# Side-chain requirements for a minibinder against a Fido domain protein

## The target and its site

The target was a Fido domain-containing protein from Candidatus Woesearchaeota, possibly a single domain of a longer chain.

Target sequence: MYNLKDLVRMNQEIGESGQLRDSSSITFALSLTKQKKSWLYELSYLIRSMLIDHPFVDGNKRTAYILCCLYFEDHQFSFQDELLVKTVHVIAKKNIQDINKIGRMILKCLMNND

Its largely helical site was occupied by an 89-residue minibinder.

Starting binder sequence: DDDDDDDDPLSRRVIRVIWSRFRKYLRSKGLDSPFASFDEDDIADNKEVRRAFFRVLLYDGDDDDSEDDLLSDFLAAFKKLLRRRAAAQ

Predicted structure:
């Protein structure tokens, strides 16, 4: 759905340079998005790369946040802003690498409109 | 130079997302009245405000800055923008 140029643009628009420190982790994550997996697994791999492997020189957490927002808007999901911010922090701070756990944490950010 | 980057559909989407989050953040802080004179173009035209906002909202541990310092920087940038707009009336 999004390519590397798109991610660089997101990093630029949140106020950083768009420069990559190391592209290997994020290009691997992008290659996984071509495997016709769910949107949630695609997003989970991309934000794991940004939050754990830090491909950008700066603004990795902020870029991951924007990417989540765009994915939610692409799927017309409403989400809880404060919980998304907390989720991005927790994944980075606790070094959470389990894709299934990351996916469940992302899903908890969505509004439940029962 | 300005043509292609300013017209990028993704860039416009990102700015609109930032604007939406910025409004919600200001509302939660009780800054509704000052921000009522702002629109999406104010965020699009003020990269320093966007950077300061996101740095405080999503503290990045890579920089070693404290959250309190980033909050102070954001409030300073925001107050400077408000003061400039008030003086322009």
């Amino acid at each position: 759905m999004y390519n590397l140029k798109d991610l660089v643009r997101m990093n630029q628009e949140i106020g950083e340079s768009g420069q990559l420190r190391d592209s290997s982790s994020i290009t691997f994550a992008l290659s996984l998005t071509k495997q016709k997996k769910s949107w949630l697994y695609e997003l989970s791999y991309l934000i794991r790369s940004m939050l754990i492997d830090h491909p950008f020189v700066d603004g990795n957490k902020r870029t991951a946040y924007i990417l989540c927002c765009l994915y939610f808007e692409d799927h017309q999901f409403s989400f809880q802003d404060e919980l998304l911010v907390k989720t991005v922090h927790v994944i980075a701070k606790k070094n959470i690498q389990d894709i299934n756990k990351i996916g469940r944490m992302i899903l908890k950010c969505l509004m439940n409109n029962d | 130079d300005d043509d292609d980057d300013d017209d990028d559909p993704l860039s416009r989407r990102v700015i609109r997302v930032i604007w939406s989050r910025f409004r919600k953040y200001l509302r939660s802080k009780g800054l509704d009245s000052p921000f009522a004179s702002f629109d999406e173009d104010d965020i699009a035209d003020n990269k320093e405000v966007r950077r300061a906002f996101f740095r405080v909202l999503l503290y990045d541990g890579d920089d070693d800055d404290s959250e309190d310092d980033l909050l102070s920087d954001f409030l300073a940038a925001f107050k400077k923008l408000l003061r400039r707009r008030a003086a322009a009336q």

Target M10, I14, Y65, I66, C69, L70 and V85 formed a mostly nonpolar surface, bordered by the target's charged R9, E13, K61, R62, E73, D74 and D81. The binder faced it with helix 1 (including L10, V14, V17 and I18) and helix 3 (including F54, L57 and L58). All structures and binding outcomes were computed predictions, not laboratory measurements.

Each step was compared with the parent sequence, the best design up to that point. Residues belong to the binder unless assigned to the target.

## The periphery and the rim at target R9

In step 1, F35A yielded a binder predicted to be equivalent to the parent sequence. Neither residue made steady contact from this loop position. A salt bridge between D5 and target R9 disappeared without evident cost, and the change was not kept.

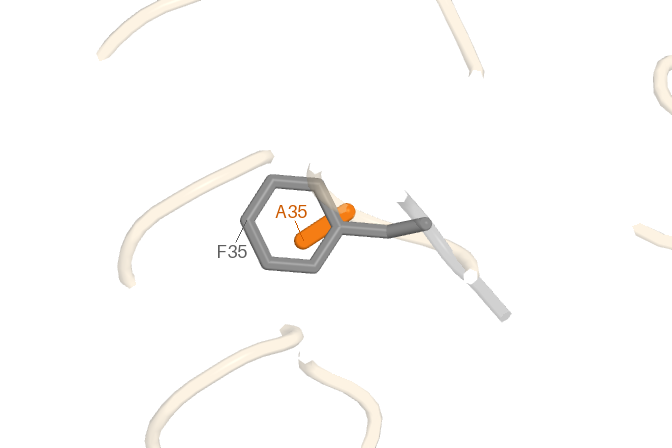
F35A, with no target residue near enough to draw; close-ups show the old side chain in gray, the new in orange and target residues in blue. These views use one predicted model apiece and draw its polar contacts as dashes; the text goes by what most predictions agree on, which may be fewer bonds.

Introducing D8S in step 2 brought no shift in predicted binding. Serine only grazed target R9, with which the aspartate had formed a salt bridge, and the D5 bridge was also lost. These loop charges therefore seemed dispensable, although the parent sequence was retained.

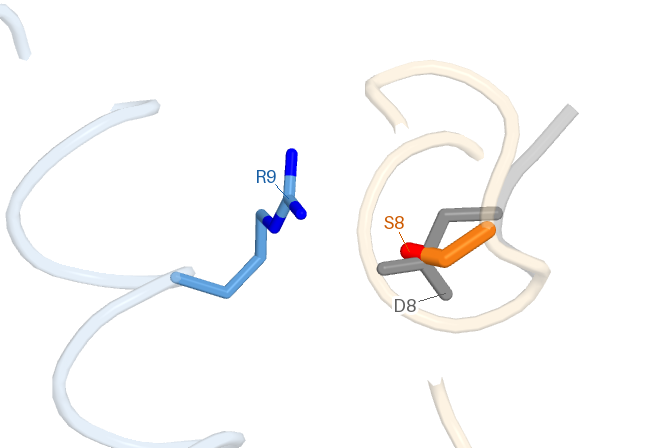
D8S beside target R9.

For L81A, in step 3, the prediction was little or no change. This helix 4 position had no steady contact with the target before or after, and leucine stayed.

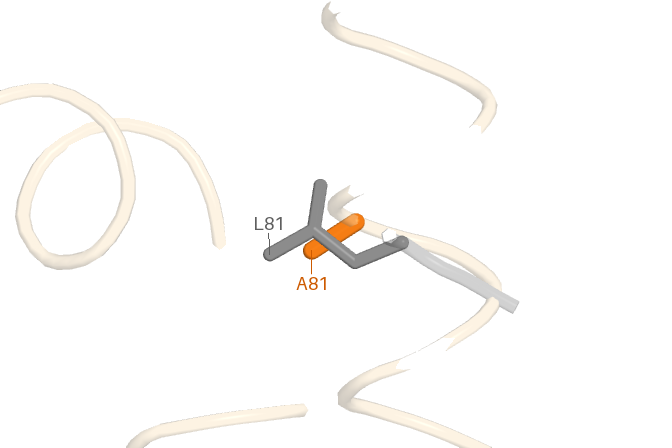
L81A, with the old binder laid onto the new pose and no target residue in range.

## Helix 1 and positions beyond it

Step 4 combined I18K, D62N and D63N and yielded a far looser binder in the prediction, so it was discarded. I18 had rested against target I14, while the two loop aspartates had no steady partners. The variant could not be placed reliably on the target. Burial of a lysine charge in a nonpolar region was a plausible cause, but that change was not tested alone.

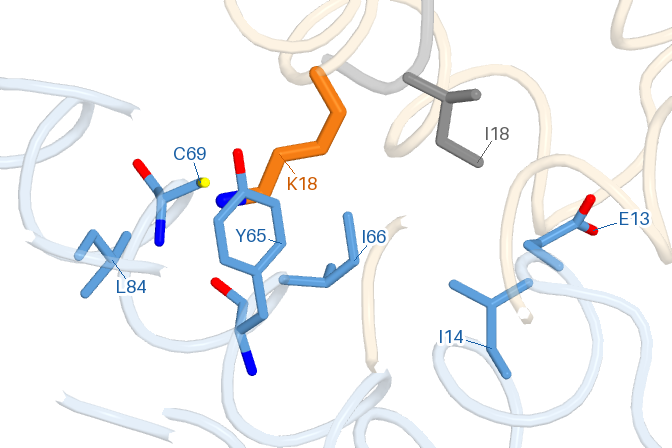
I18K laid onto the earlier design's pose, among target E13, I14, Y65, I66, C69 and L84.

With I15V, V17I and R55K, step 5 produced no shift in expected binding. The larger I17 reached target I66 and L70 in addition to target C69, while positions 15 and 55 still only brushed target E13 and R62, respectively. Other contacts appeared, including a hydrogen bond from R21 to target Y65, but they brought no evident advantage and the set was not adopted.

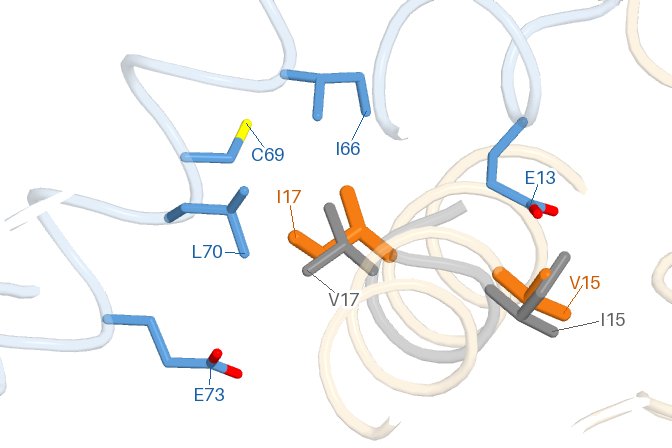
V17I and I15V with target E13, I66, C69, L70 and E73.

The forecast for K24L in step 6 was essentially unchanged binding. Leucine gave up the salt bridge to target D81 and scarcely reached that residue, suggesting that this ion pair contributed little. Lysine remained in the parent sequence.

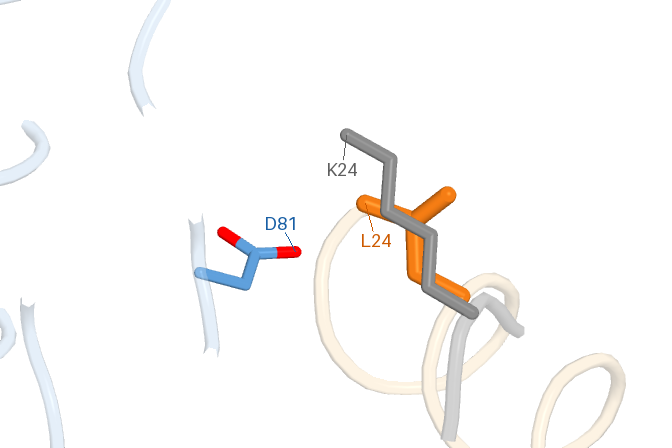
K24L beside target D81.

D63E, applied in step 7, gave a binder modelled as equivalent to the parent sequence. It lengthened a loop side chain and preserved its charge, but neither form engaged the target, and it was set aside.

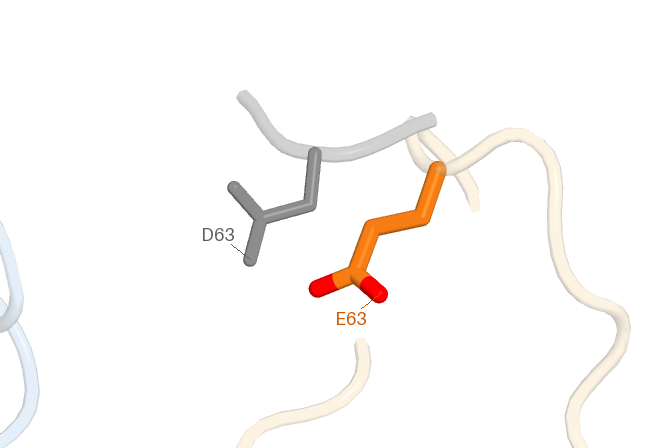
D63E, with the old binder laid onto the new pose and no target residue close enough to show.

Introducing F78L in step 8 improved predicted binding, and this variant became the parent sequence. Position 78, in helix 4, had no steady target contact with either side chain, and the only gain was packing of K24 against target D81. Leucine may have altered how the binder's helices settled together, but the contacts did not explain the result.

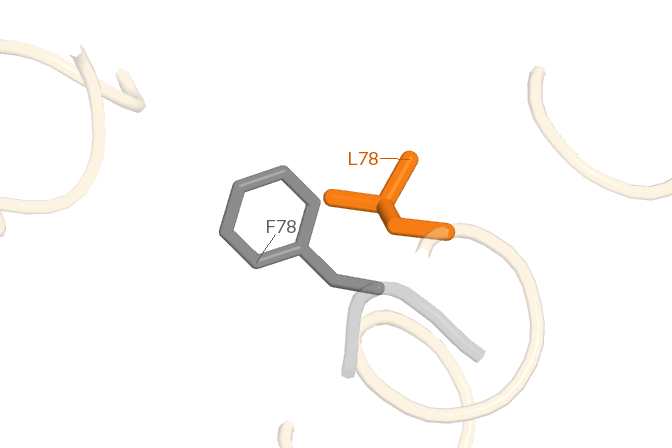
F78L, with no target residue near enough to draw.

For D1N in step 9, the expectation was no change, and the parent sequence stood. The terminal residue made no steady contact, charged or neutral. K24 lost its new packing on target D81 without penalty, which argued against that contact as the source of the preceding gain.

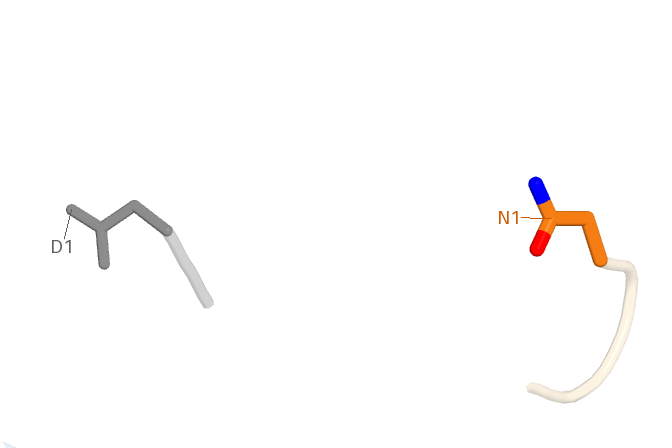
D1N, with the old binder laid onto the new pose and no target residue nearby.

## Helix 3 and the adjoining surface

In step 10, L58M yielded a binder computed to match the parent sequence. Leucine lay against target R62, Y65, V85 and H89, and methionine extended this to target K61 and V88 while preserving a backbone hydrogen bond to target H89. Either nonpolar side chain appeared adequate, and leucine was kept.

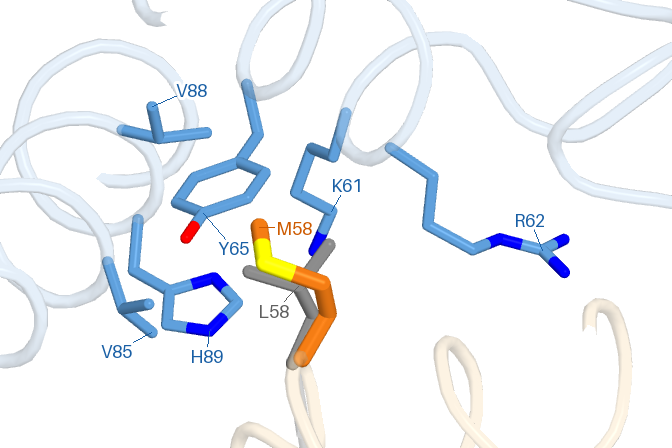
L58M among target K61, R62, Y65, V85, V88 and H89.

Step 11 introduced D6P, K47A and Y59P, with no resulting shift in predicted binding. Position 6 remained out of contact. Alanine lost the lysine's hydrogen bond to the backbone of target E16 and most of its packing on that loop. Backbone hydrogen bonds formed from P59 to target K61 and from F54 and L58 to target R62, while that to target H89 disappeared. Gains and losses may have cancelled, and nothing was carried forward.

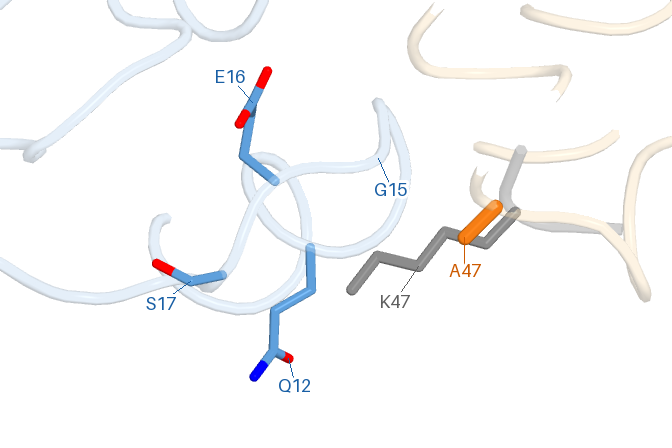
K47A near target Q12, G15, E16 and S17.

For L10W, V17R and L58N together, in step 12, the prediction was far worse binding. L10 had fitted against target Y2, D6, R9 and M10, V17 against target C69, and L58 against the patch around target Y65. The variant had no dependable pose and was rejected. Excess bulk, a buried charge or lost nonpolar packing could each have been responsible.

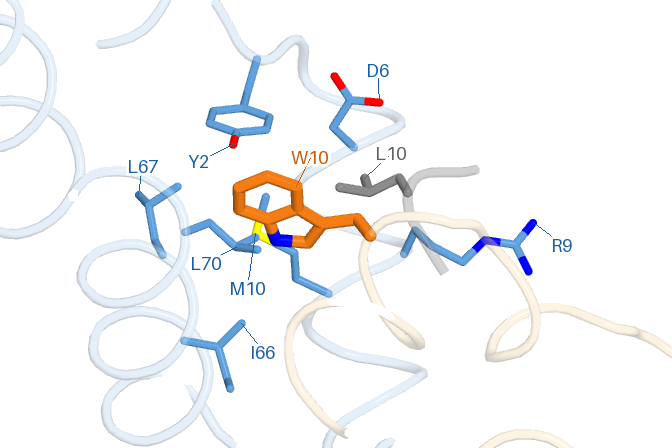
L10W laid onto the earlier design's pose, with target Y2, D6, R9, M10, I66, L67 and L70.

K47Q, in step 13, gave a binder with about the same predicted affinity as the parent sequence and was not retained. Glutamine preserved the packing on target G15 and the hydrogen bond to the backbone of target E16, so a positive charge seemed unnecessary here.

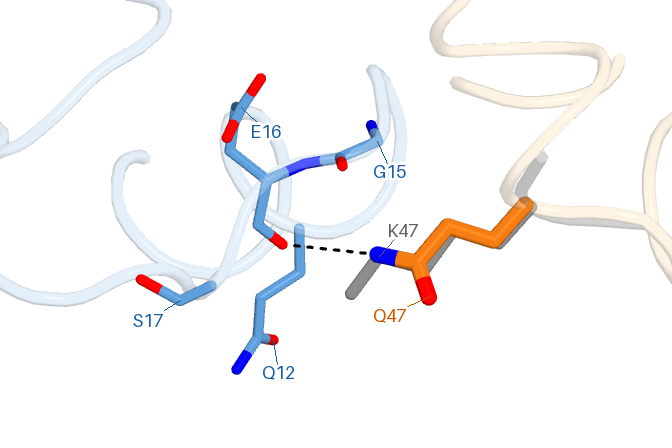
K47Q near target Q12, G15, E16 and S17.

Introducing D1N, D8S and F54M in step 14 improved predicted binding, and all three entered the parent sequence. N1 made no steady contact, and S8 gave up the salt bridge to target R9. M54 met the same partners as phenylalanine, target I14, R62, Y65 and I66. In helix 1, V14 gained target M10, V17 gained target I66, and R21 formed a hydrogen bond to target Y65. In helix 3, K47 lost target E16 and L58 lost target V85.

Because D1N and D8S had each been neutral earlier, F54M was the likeliest contributor, perhaps because a flexible side chain let helix 1 sit closer than a rigid ring did. It was never tested alone, however, so the gain belonged to the combination.

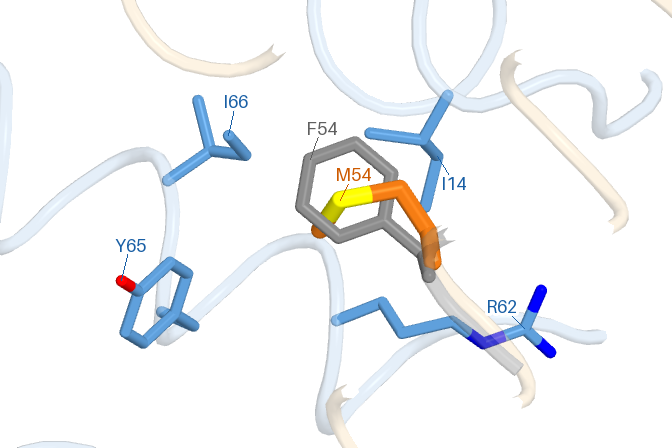
F54M among target I14, R62, Y65 and I66.

## Both helices around target Y65

For S11A, S20E and R21L in step 15, the computed outcome was no appreciable change. A11 still lay against target E13 without the serine's hydrogen bond, and position 20 stayed out of contact. L21 replaced the hydrogen bond to target Y65 with nonpolar contact, keeping target D81 as a neighbour but losing target F79. Neither hydrogen bond appeared essential, and the parent sequence stood.

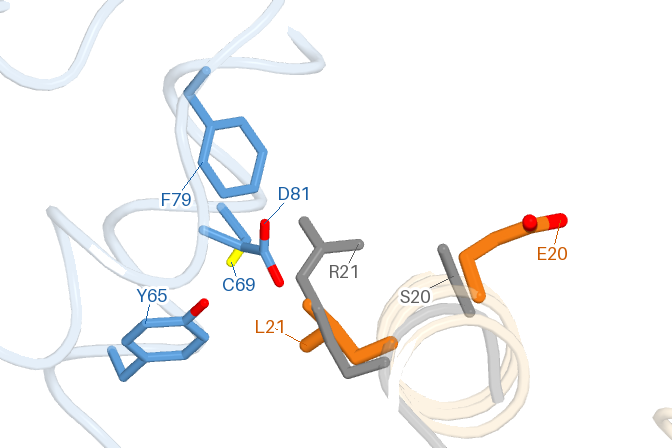
R21L and S20E with target Y65, C69, F79 and D81.

Step 16 applied I18T, Y59P and K79R and yielded a binder predicted to be far looser, which was discarded. Threonine lost the packing on target I14 and only skimmed target Y65 and C69, while V14 and V17 lost target M10 and I66, respectively. A new salt bridge from R16 to target E73 did not compensate. Position 59 still grazed target H89, and position 79 had no steady partner. Since Y59P had been tolerated in step 11, suspicion fell on the smaller, more polar residue at 18, consistent with step 4 but again not isolated.

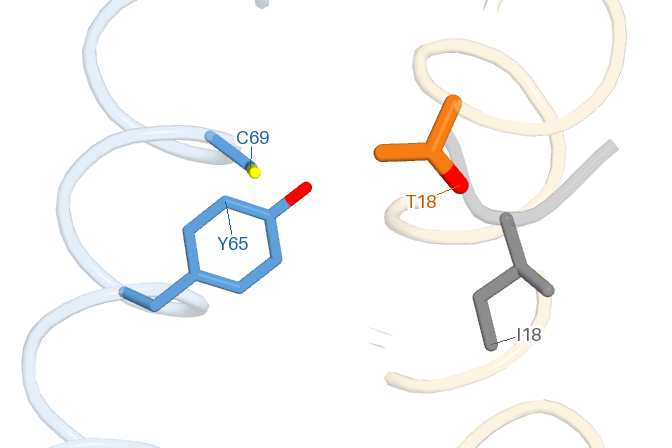
I18T with target Y65 and C69, the old binder laid onto the new pose.

With R21L, M54D and L57W, step 17 brought a large decline in predicted binding, and the set was rejected. L21 lay against target Y65 without the arginine's hydrogen bond, and W57 added target R62 to the leucine's partners, target Y65 and V85. D54 formed a salt bridge with target R62, but lost target Y65 and I66 and sat near the like charge of target E16. A carboxylate probably suited this nonpolar pocket poorly, although the bulk of tryptophan could also have contributed. R21L had been tolerated in step 15.

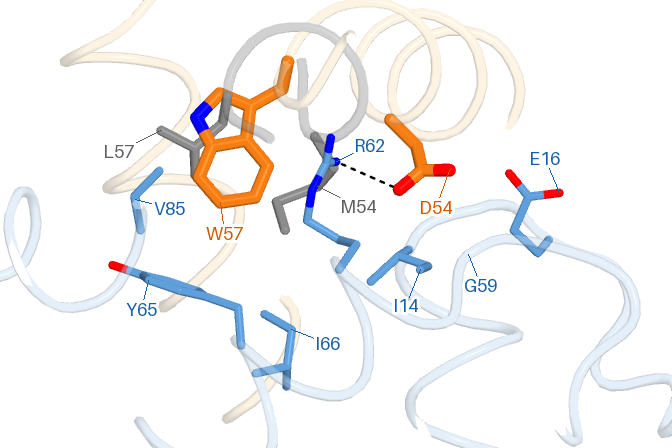
M54D and L57W among target I14, E16, G59, R62, Y65, I66 and V85.

## The interface as a whole

The best design came from step 14 and carried D1N, D8S, F54M and F78L. It was predicted to bind far better than the starting sequence, with a confidently modelled interface.

Final binder sequence: NDDDDDDSPLSRRVIRVIWSRFRKYLRSKGLDSPFASFDEDDIADNKEVRRAFMRVLLYDGDDDDSEDDLLSDFLAALKKLLRRRAAAQ

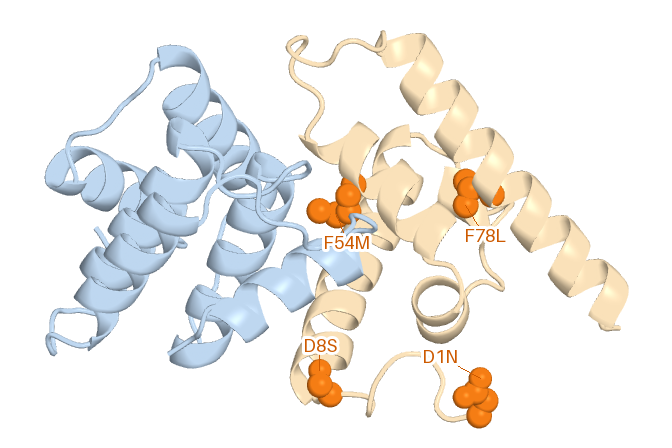
The final complex, with the target in pale blue, the binder in pale orange and side chains that differ from the start as orange spheres.

The predictions favored a nonpolar face spread over two helices. L10, V14, V17 and I18 covered target M10, I14, I66 and C69, while M54, L57 and L58 gathered around target Y65 and R62. Isoleucine was tolerated at 17 and methionine at 58. Methionine at 54 belonged to the best combination, and away from the interface leucine was preferred to phenylalanine at 78.

At the rim, R13 paired with target E73 and D74, and R50 with target E13, although neither arginine was varied. Polar contacts from positions 8, 11, 21, 24 and 47 could be given up at little predicted cost, and extra contacts did not by themselves help. Every large predicted loss came from a combination that put a charged or polar residue into the nonpolar face, at 17, 18, 54 or 58, and the tryptophans at 10 and 57 appeared only in such combinations. The predictions therefore favored medium-sized hydrophobic side chains across that face, with charge kept to its edges.